The target is the plant O-methyltransferase dimerisation domain-containing protein from Acacia crassicarpa.

Target sequence: MALDSKDAHRLNDEEQDLYGLSAMLQCCSQVYCAVLKASLELNLFEIIAKEGGRYVSASEVASKLPSSSQHKDLASRIDRLLRLLASHSLLKCSVREKDDGVSERLYAVSPVGNYFVGGDNNGGLMTLFSSFSCHKALMDAWMNFKVAIIEEDTDLFKRRERSNMEQHF

Starting binder sequence: NLEELVERLLRVLQEAEDNGLDPAIIFNVRQIVSFIREEVGEDEEPEAEIFVRRLIRFVRRASRLVRRRRRRRGFRRR

Here is the predicted structure of the unmutated complex.
């Protein structure tokens, strides 16, 4: 089917809007890093994996956190983390309709997410890889990465050899 | 020793890069190596050795996987 010029112009405007949305999403990679780090610190993959493949709600996951962490907004904050993990295929997600007609998201660990569940006695490789990847010193080096590109004689960590720990007090 | 393991990891990583392993992994592992060389102290060396050994094995497997998938695709483009 041939499009008239008005329809072609409208489709081009929508295409530009999609490019803009994609560009905005490229600016969000730090969100995923923070969510994954927090999820590992909160032990969320292990909590969900202990259910043996059963799909569980964010409320059930939140209830497994220490009592000192409990507050009225915990479950909704946990759900936001789990939704992002599911959007990156680290969790599987299904939707159940509750008795009041309200939809509820349920989660299970995906095959990829299983690499973040504790493996052997030393923990899993991906948990260690994530710990190094999210380490503050490495993140700071990434935020200064222009220097690593344009300066001839640079090793980002050697330039930081005068750490706060080496300062006299 | 940790430095010998790090040198081995860098060689395996170069092979993986040549085989087409995702650039984000290559960049990330290279920076982790730099961090280990400059920031890991004696107290942390045993854990770093375990990590580097396991990472070497994984990168080798990933490199072979990527190489196999490129061969099956017939390489019409990179």
């Amino acid at each position: 089917m041939a499009l008239d010029s008005k329809d072609a112009h409208r489709l081009n405007d929508e295409e530009q809007d999609l490019y803009g949305l994609s560009a905005m999403l490229q600016c969000c990679s730090q969100v995923y890093c923070a969510v994954l780090k927090a999820s590992l610190e909160l032990n969320l993959f292990e909590i969900i994996a202990k259910e043996g493949g059963r799909y569980v709600s964010a409320s059930e996951v939140a209830s497994k956190l220490p009592s000192s962490s409990q507050h009225k907004d915990l479950a909704s904050r946990i759900d936001r983390l789990l939704r992002l993990l599911a959007s990156h295929s680290l969790l599987k997600c299904s939707v159940r309709e509750k008795d009041d007609g309200v939809s509820e998201r349920l989660y299970a660990v995906s095959p990829v997410g299983n690499y973040f569940v504790g493996g052997d006695n030393n923990g899993g490789l991906m948990t260690l890889f994530s710990s190094f990847s999210c380490h503050k010193a490495l993140m700071d080096a990434w935020m200064n990465f222009k220097v690593a590109i344009i300066e001839e004689d640079t090793d980002l960590f050697k330039r930081r050899e005068r750490s706060n720990m080496e300062q006299h007090f | 020793n940790l430095e010998e393991l790090v040198e081995r990891l860098l060689r395996v990583l170069q092979e993986a890069e040549d085989n087409g392993l995702d650039p984000a992994i290559i960049f990330n592992v290279r920076q982790i190596v730099s961090f280990i060389r400059e920031e890991v102290g004696e107290d942390e060396e045993p854990e770093a050795e375990i990590f580097v050994r396991r990472l070497i094995r994984f990168v080798r497997r990933a490199s072979r996987l990527v190489r196999r998938r490129r061969r099956r695709r017939g390489f019409r483009r990179r």

Every structure and binding outcome described here is a computational prediction, not a measurement.

The first candidate mutates the binder's glutamate 38 to tyrosine, for a predicted gain over the starting design. Glu38, in helix 2, lies against the target's Phe157 and Lys158 but puts a negative charge near its Asp155. Tyrosine packs against all three, and the binder's Ser34 gains a hydrogen bond to Asp155. Replacing charge repulsion with a broad, neutral ring probably explains the benefit. This design becomes the current lead.

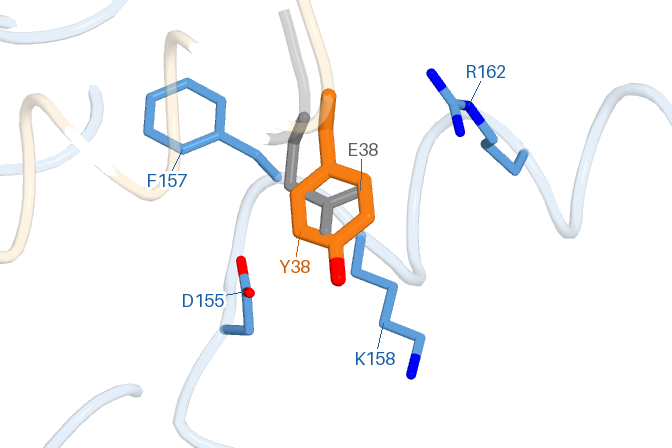
Glutamate 38 to tyrosine, with the old side chain gray, the new one orange, and target residues including Asp155, Phe157 and Lys158 blue. Dashes in these pictures mark polar contacts in a single prediction; the text follows the consensus of the predictions, so the two can differ.

Changing glutamate 39 to valine and phenylalanine 51 to tyrosine is expected to reduce affinity sharply. Val39 loses glutamate's contact with the target's Phe157, and the Ser34 hydrogen bond disappears. In helix 3, Phe51 sits against the target's Leu125, Leu128, Phe129 and Phe132. Tyrosine gives up Phe129, which the binder's Leu55 now touches. A hydroxyl may suit this oily patch poorly, but either mutation could be responsible.

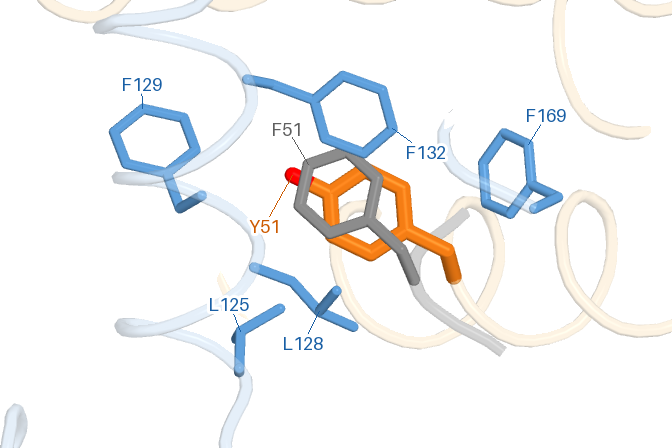
Phenylalanine 51 to tyrosine, near the target's Leu125, Leu128, Phe129 and Phe132.

With tyrosine 38 to methionine and arginine 57 to threonine, the binder is predicted to bind more weakly. Met38 makes no lasting target contact, Ser34 loses its hydrogen bond, and Glu39 leaves the target's Phe157. Position 57 has no stable contact before or after, so the missing ring is the likelier cause.

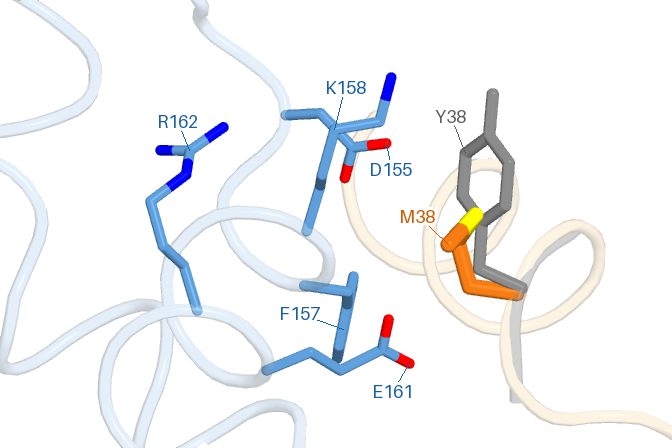
Tyrosine 38 to methionine, near the target's Asp155, Phe157 and Lys158.

Tyrosine 38 to lysine, together with phenylalanine 58 to leucine, gives a large predicted loss. No reliable bound arrangement emerges, so the new contacts are unknown. Two rings go at once: Tyr38, and Phe58, which covers the target's Leu125 and Met126. Lysine might pair with the target's Asp155, but could also be repelled by its Lys158.

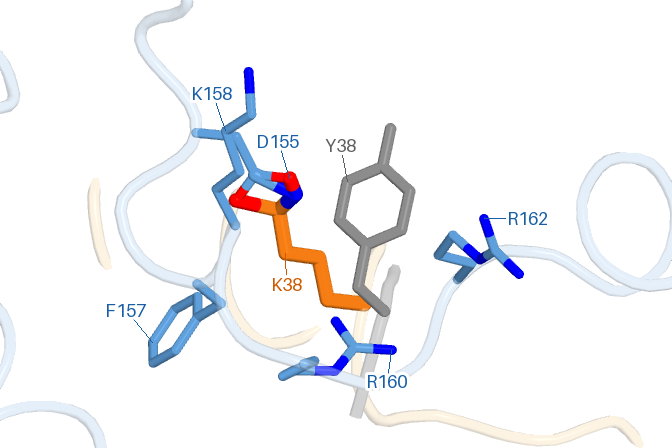
Tyrosine 38 to lysine, near the target's Asp155, Phe157, Lys158 and Arg160.

Mutating arginine 54 to glutamine leaves predicted binding essentially unchanged. Both side chains rest against the target's Leu125, suggesting that this contact does not need a positive charge. The current lead keeps its arginine.

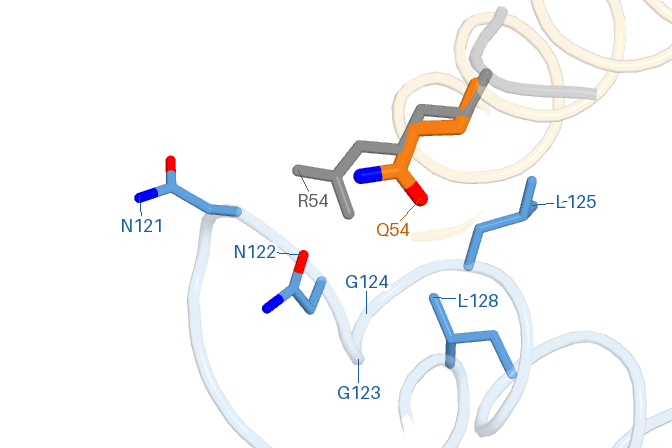
Arginine 54 to glutamine, near the target's Gly123, Gly124 and Leu125.

A candidate combining valine 29 to isoleucine with phenylalanine 51 to tyrosine is expected to be a much weaker binder. Ile29 keeps valine's contact with the target's Phe129, while Tyr51 holds only Leu128 and Phe132, losing Leu125 and Phe129. Both candidates with Tyr51 fare badly, which casts suspicion on its hydroxyl, although neither tests it alone.

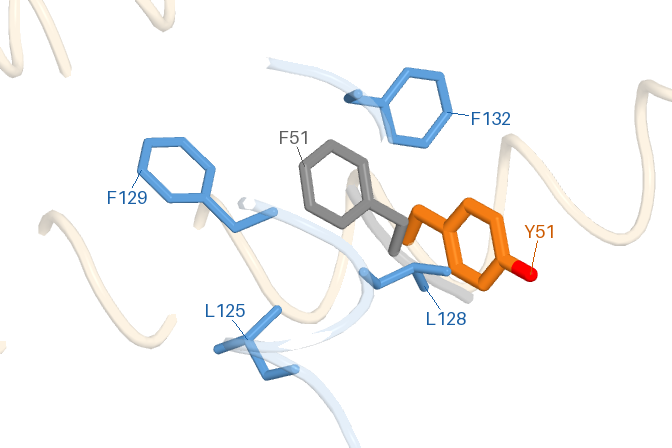
Phenylalanine 51 to tyrosine, beside the target's Leu125, Leu128, Phe129 and Phe132.

Tyrosine 38 to glutamine plus glutamate 47 to proline is predicted to diminish binding greatly. Gln38 retains the target's Asp155 but not Phe157 or Lys158, and the Ser34 hydrogen bond is lost. Pro47 gives up glutamate's contact with the target's Leu128 and, lacking a backbone amide hydrogen, may also disturb helix 3. The two effects cannot be separated.

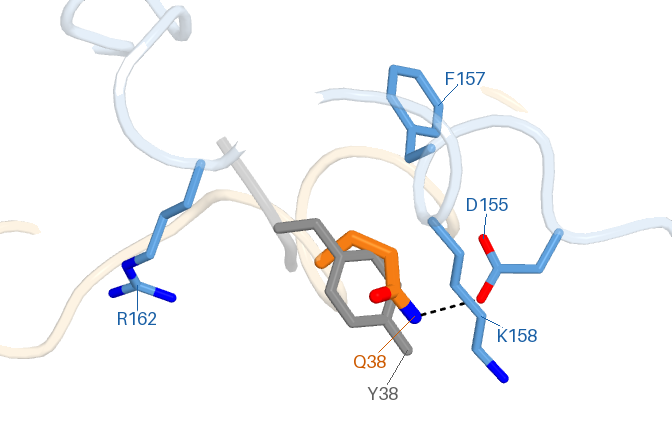
Tyrosine 38 to glutamine, near the target's Asp155, Phe157 and Lys158.

Changing arginine 57 to serine has no appreciable effect on predicted affinity, and the current lead stays. Neither residue holds a contact with the target. This tolerance supports the idea that position 38 caused the earlier loss with Met38 and Thr57.

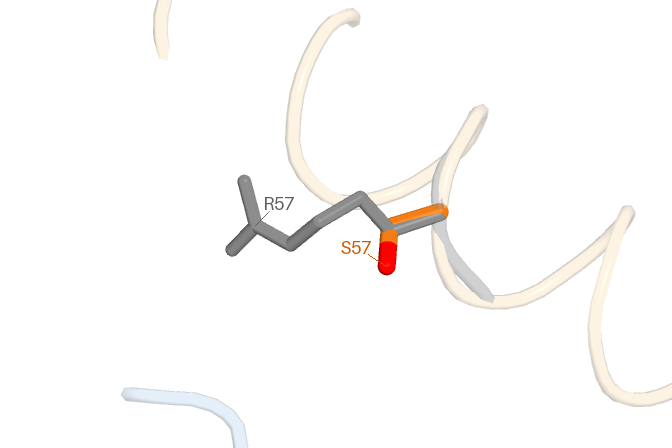
Arginine 57 to serine, with the old binder laid onto the new pose and no target residue close enough to draw.

The mutation of phenylalanine 27 to glutamate brings a large predicted loss. Phe27, in helix 2, lies against the target's Trp142 and Phe145, whereas glutamate touches only Trp142. The binder's Asn28 also leaves the target's Phe129, and Ser34 loses its hydrogen bond. A charge that prefers water is probably a poor partner for this aromatic surface.

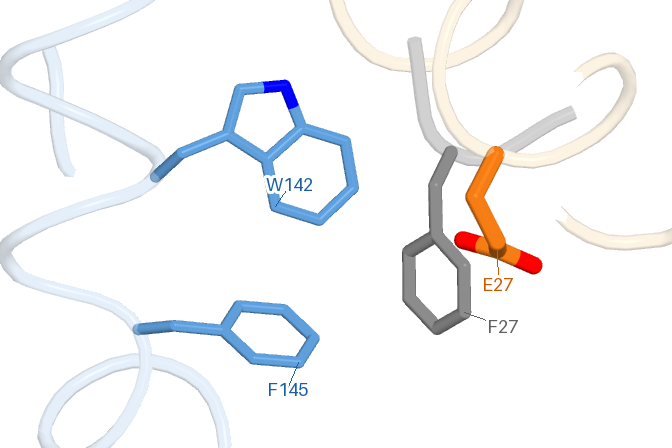
Phenylalanine 27 to glutamate, beside the target's Trp142 and Phe145.

Isoleucine 36 to serine with arginine 54 to leucine is predicted to bind far more weakly, and the complex cannot be modelled with confidence. In the current lead, Ile36 touches the target's Phe132 and Arg54 its Leu125. A small, polar serine could weaken both the interface and the binder's own packing. Position 54 accepts glutamine, but that does not clear leucine.

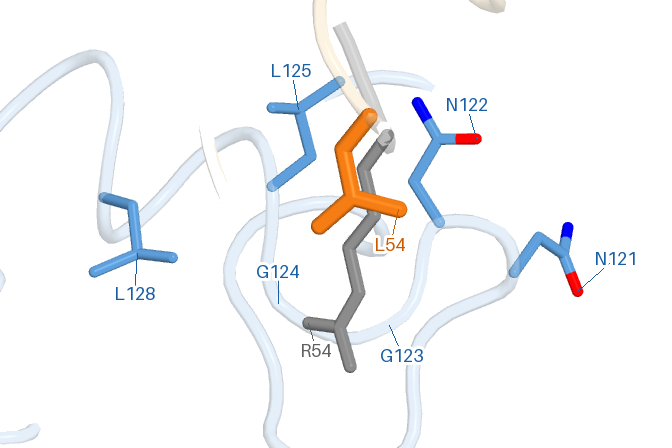
Arginine 54 to leucine, near the target's Gly123, Gly124 and Leu125.

Mutating leucine 55 to arginine is expected to reduce affinity severely. No dependable pose is found. Leu55 only grazes the target's Leu125, so that contact hardly explains so large an effect. A bulky, charged side chain may instead disrupt the nonpolar packing around helix 3.

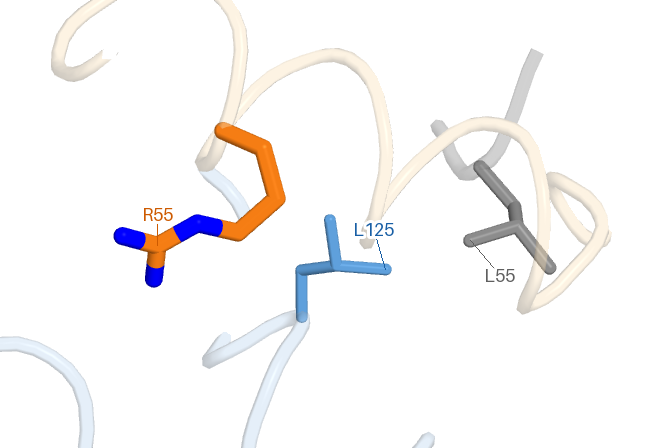
Leucine 55 to arginine, laid onto the earlier design's pose beside the target's Leu125.

Glutamate 39 to alanine is predicted to diminish binding drastically. The binder's placement becomes uncertain. Glu39 lies against the target's Phe157, and this single mutation suggests that its reach, its charge or both matter. It also means that Val39 may have contributed to the earlier loss alongside Tyr51.

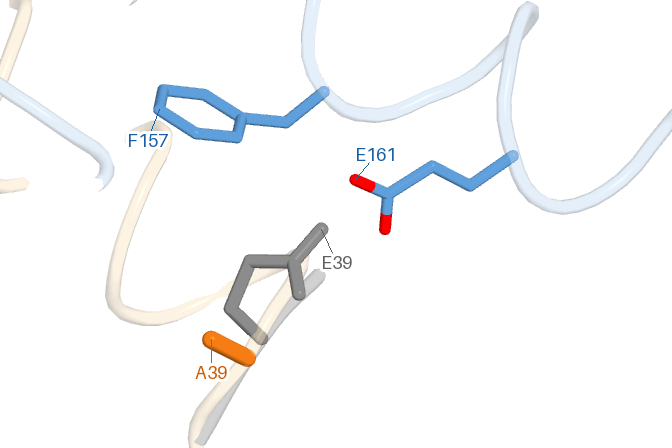
Glutamate 39 to alanine, laid onto the earlier design's pose near the target's Phe157 and Glu161.

A candidate with glutamate 47 to methionine is expected to bind about as well as the current lead, which is retained. Both residues touch the target's Leu128. A long side chain seems sufficient here, with or without a charge.

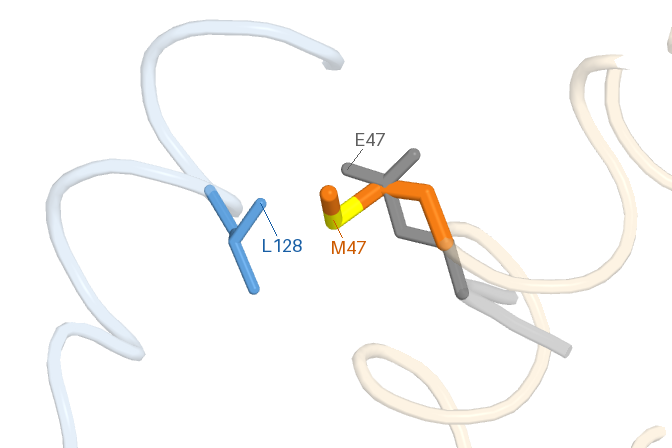
Glutamate 47 to methionine, beside the target's Leu128.

Changing phenylalanine 58 to glutamate gives a predicted loss. The new residue still touches the target's Leu125 but no longer its Met126. As at position 27, a carboxylate appears to be a poor substitute for a ring on a hydrophobic surface, though the cost here is smaller.

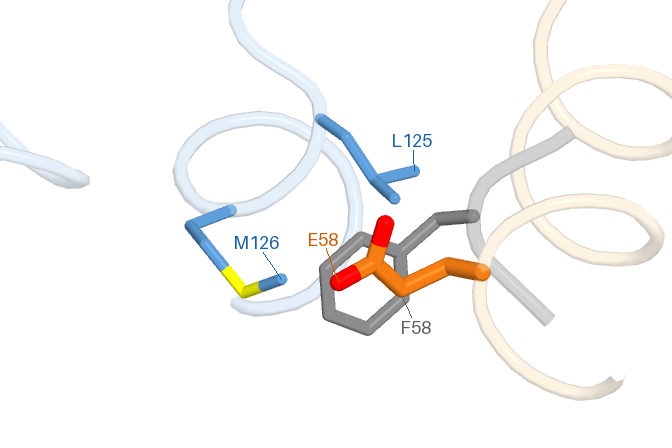
Phenylalanine 58 to glutamate, beside the target's Leu125 and Met126.

Tyrosine 38 to glutamine, paired with phenylalanine 51 to asparagine, is expected to make a far weaker binder. The prediction yields no trustworthy pose. Smaller, polar amides replace the rings that cover the target's Phe157 and its patch around Phe129 and Phe132. Both sites probably suffer, though their shares are unknown.

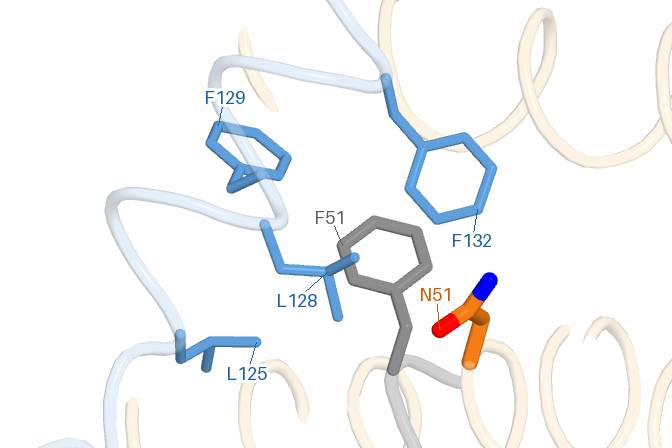
Phenylalanine 51 to asparagine, near the target's Leu125, Leu128, Phe129 and Phe132.

Phenylalanine 27 to methionine together with glutamine 31 to methionine is predicted to boost binding. Met27 preserves the contacts with the target's Trp142 and Phe145. Gln31 touches only Trp142, whereas Met31 also reaches Leu138, Ala141, Phe145 and Phe157, and the binder's Ile32 now meets Leu138 too. A flexible, nonpolar chain seems to fill this hydrophobic pocket better than an amide, although neither mutation is tested alone. Both pass into the current lead.

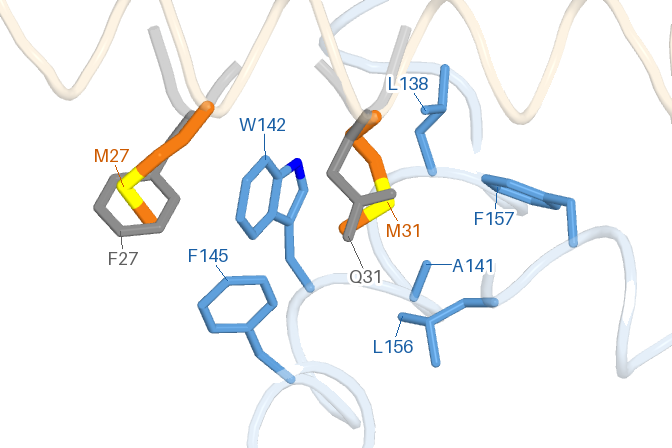
Glutamine 31 to methionine and phenylalanine 27 to methionine, among the target's Leu138, Ala141, Trp142, Phe145 and Phe157.

Mutating glutamate 45 to lysine is expected to enhance affinity. Neither residue makes a sustained target contact, but the neighboring Glu44 of the binder gains a hydrogen bond to the target's His135. The effect is presumably indirect: reversing a charge in this acidic stretch of helix 3 may ease local repulsion and help position Glu44. Lys45 is kept.

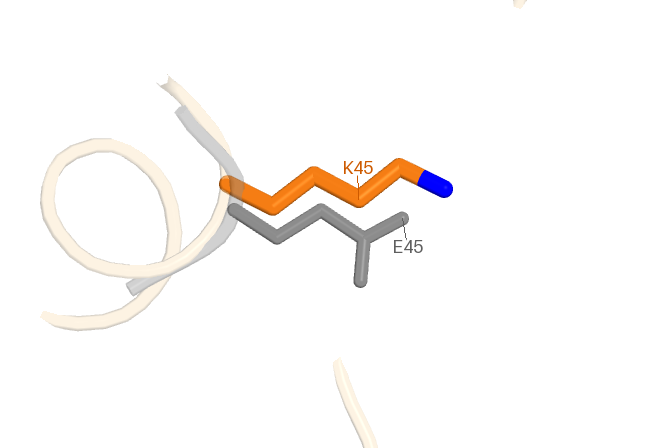
Glutamate 45 to lysine, with no target residue close enough to draw.

This design, carrying Met27, Met31, Tyr38 and Lys45, is the best overall. Its interface is modelled with confidence, and it is predicted to bind much more tightly than the starting design.

Final binder sequence: NLEELVERLLRVLQEAEDNGLDPAIIMNVRMIVSFIRYEVGEDEKPEAEIFVRRLIRFVRRASRLVRRRRRRRGFRRR

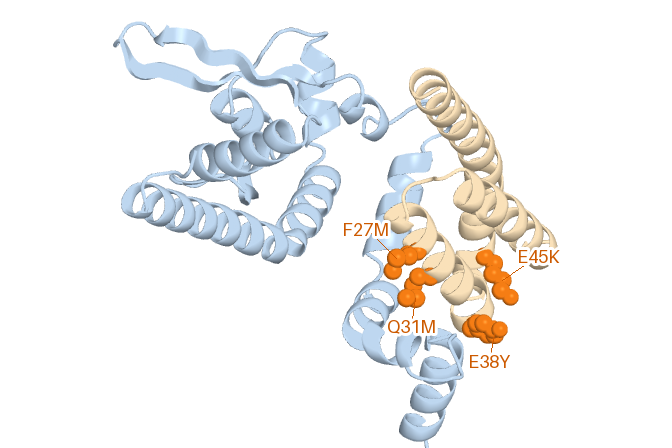
The final complex, with the target pale blue, the binder pale orange and the side chains that differ from the start shown as orange spheres.

The predictions favor a binder that covers the target's hydrophobic face with two helices. On helix 2, nonpolar side chains at 27 and 31, here methionines, suit the pocket around the target's Trp142 and Phe145. Val29, Ile32 and Phe35 extend the coverage across its Phe129, Phe132 and Leu138. On helix 3, the preference is for phenylalanine at 51 and 58 and leucine at 55, facing the target's surface around Leu125.

Near the target's Asp155 and Phe157, the favored residues are tyrosine at 38 and glutamate at 39, which in the final model forms a salt bridge with the target's Arg160. Hydrogen bonds link the binder's Asn28, Ser34, Glu44 and Arg54 to the target's Ser133, Asp155, His135 and Gly123 backbone, respectively. Lysine at 45 appears to help indirectly, while 47, 54 and 57 tolerate some substitution.

The predictions argue against negative charge at 27, 38 or 58, arginine at 55, and a shortened side chain at 39. Less certainly, because the evidence comes from paired mutations, they also disfavor removing the ring at 38, placing polar groups at 36 or 51, and putting proline at 47.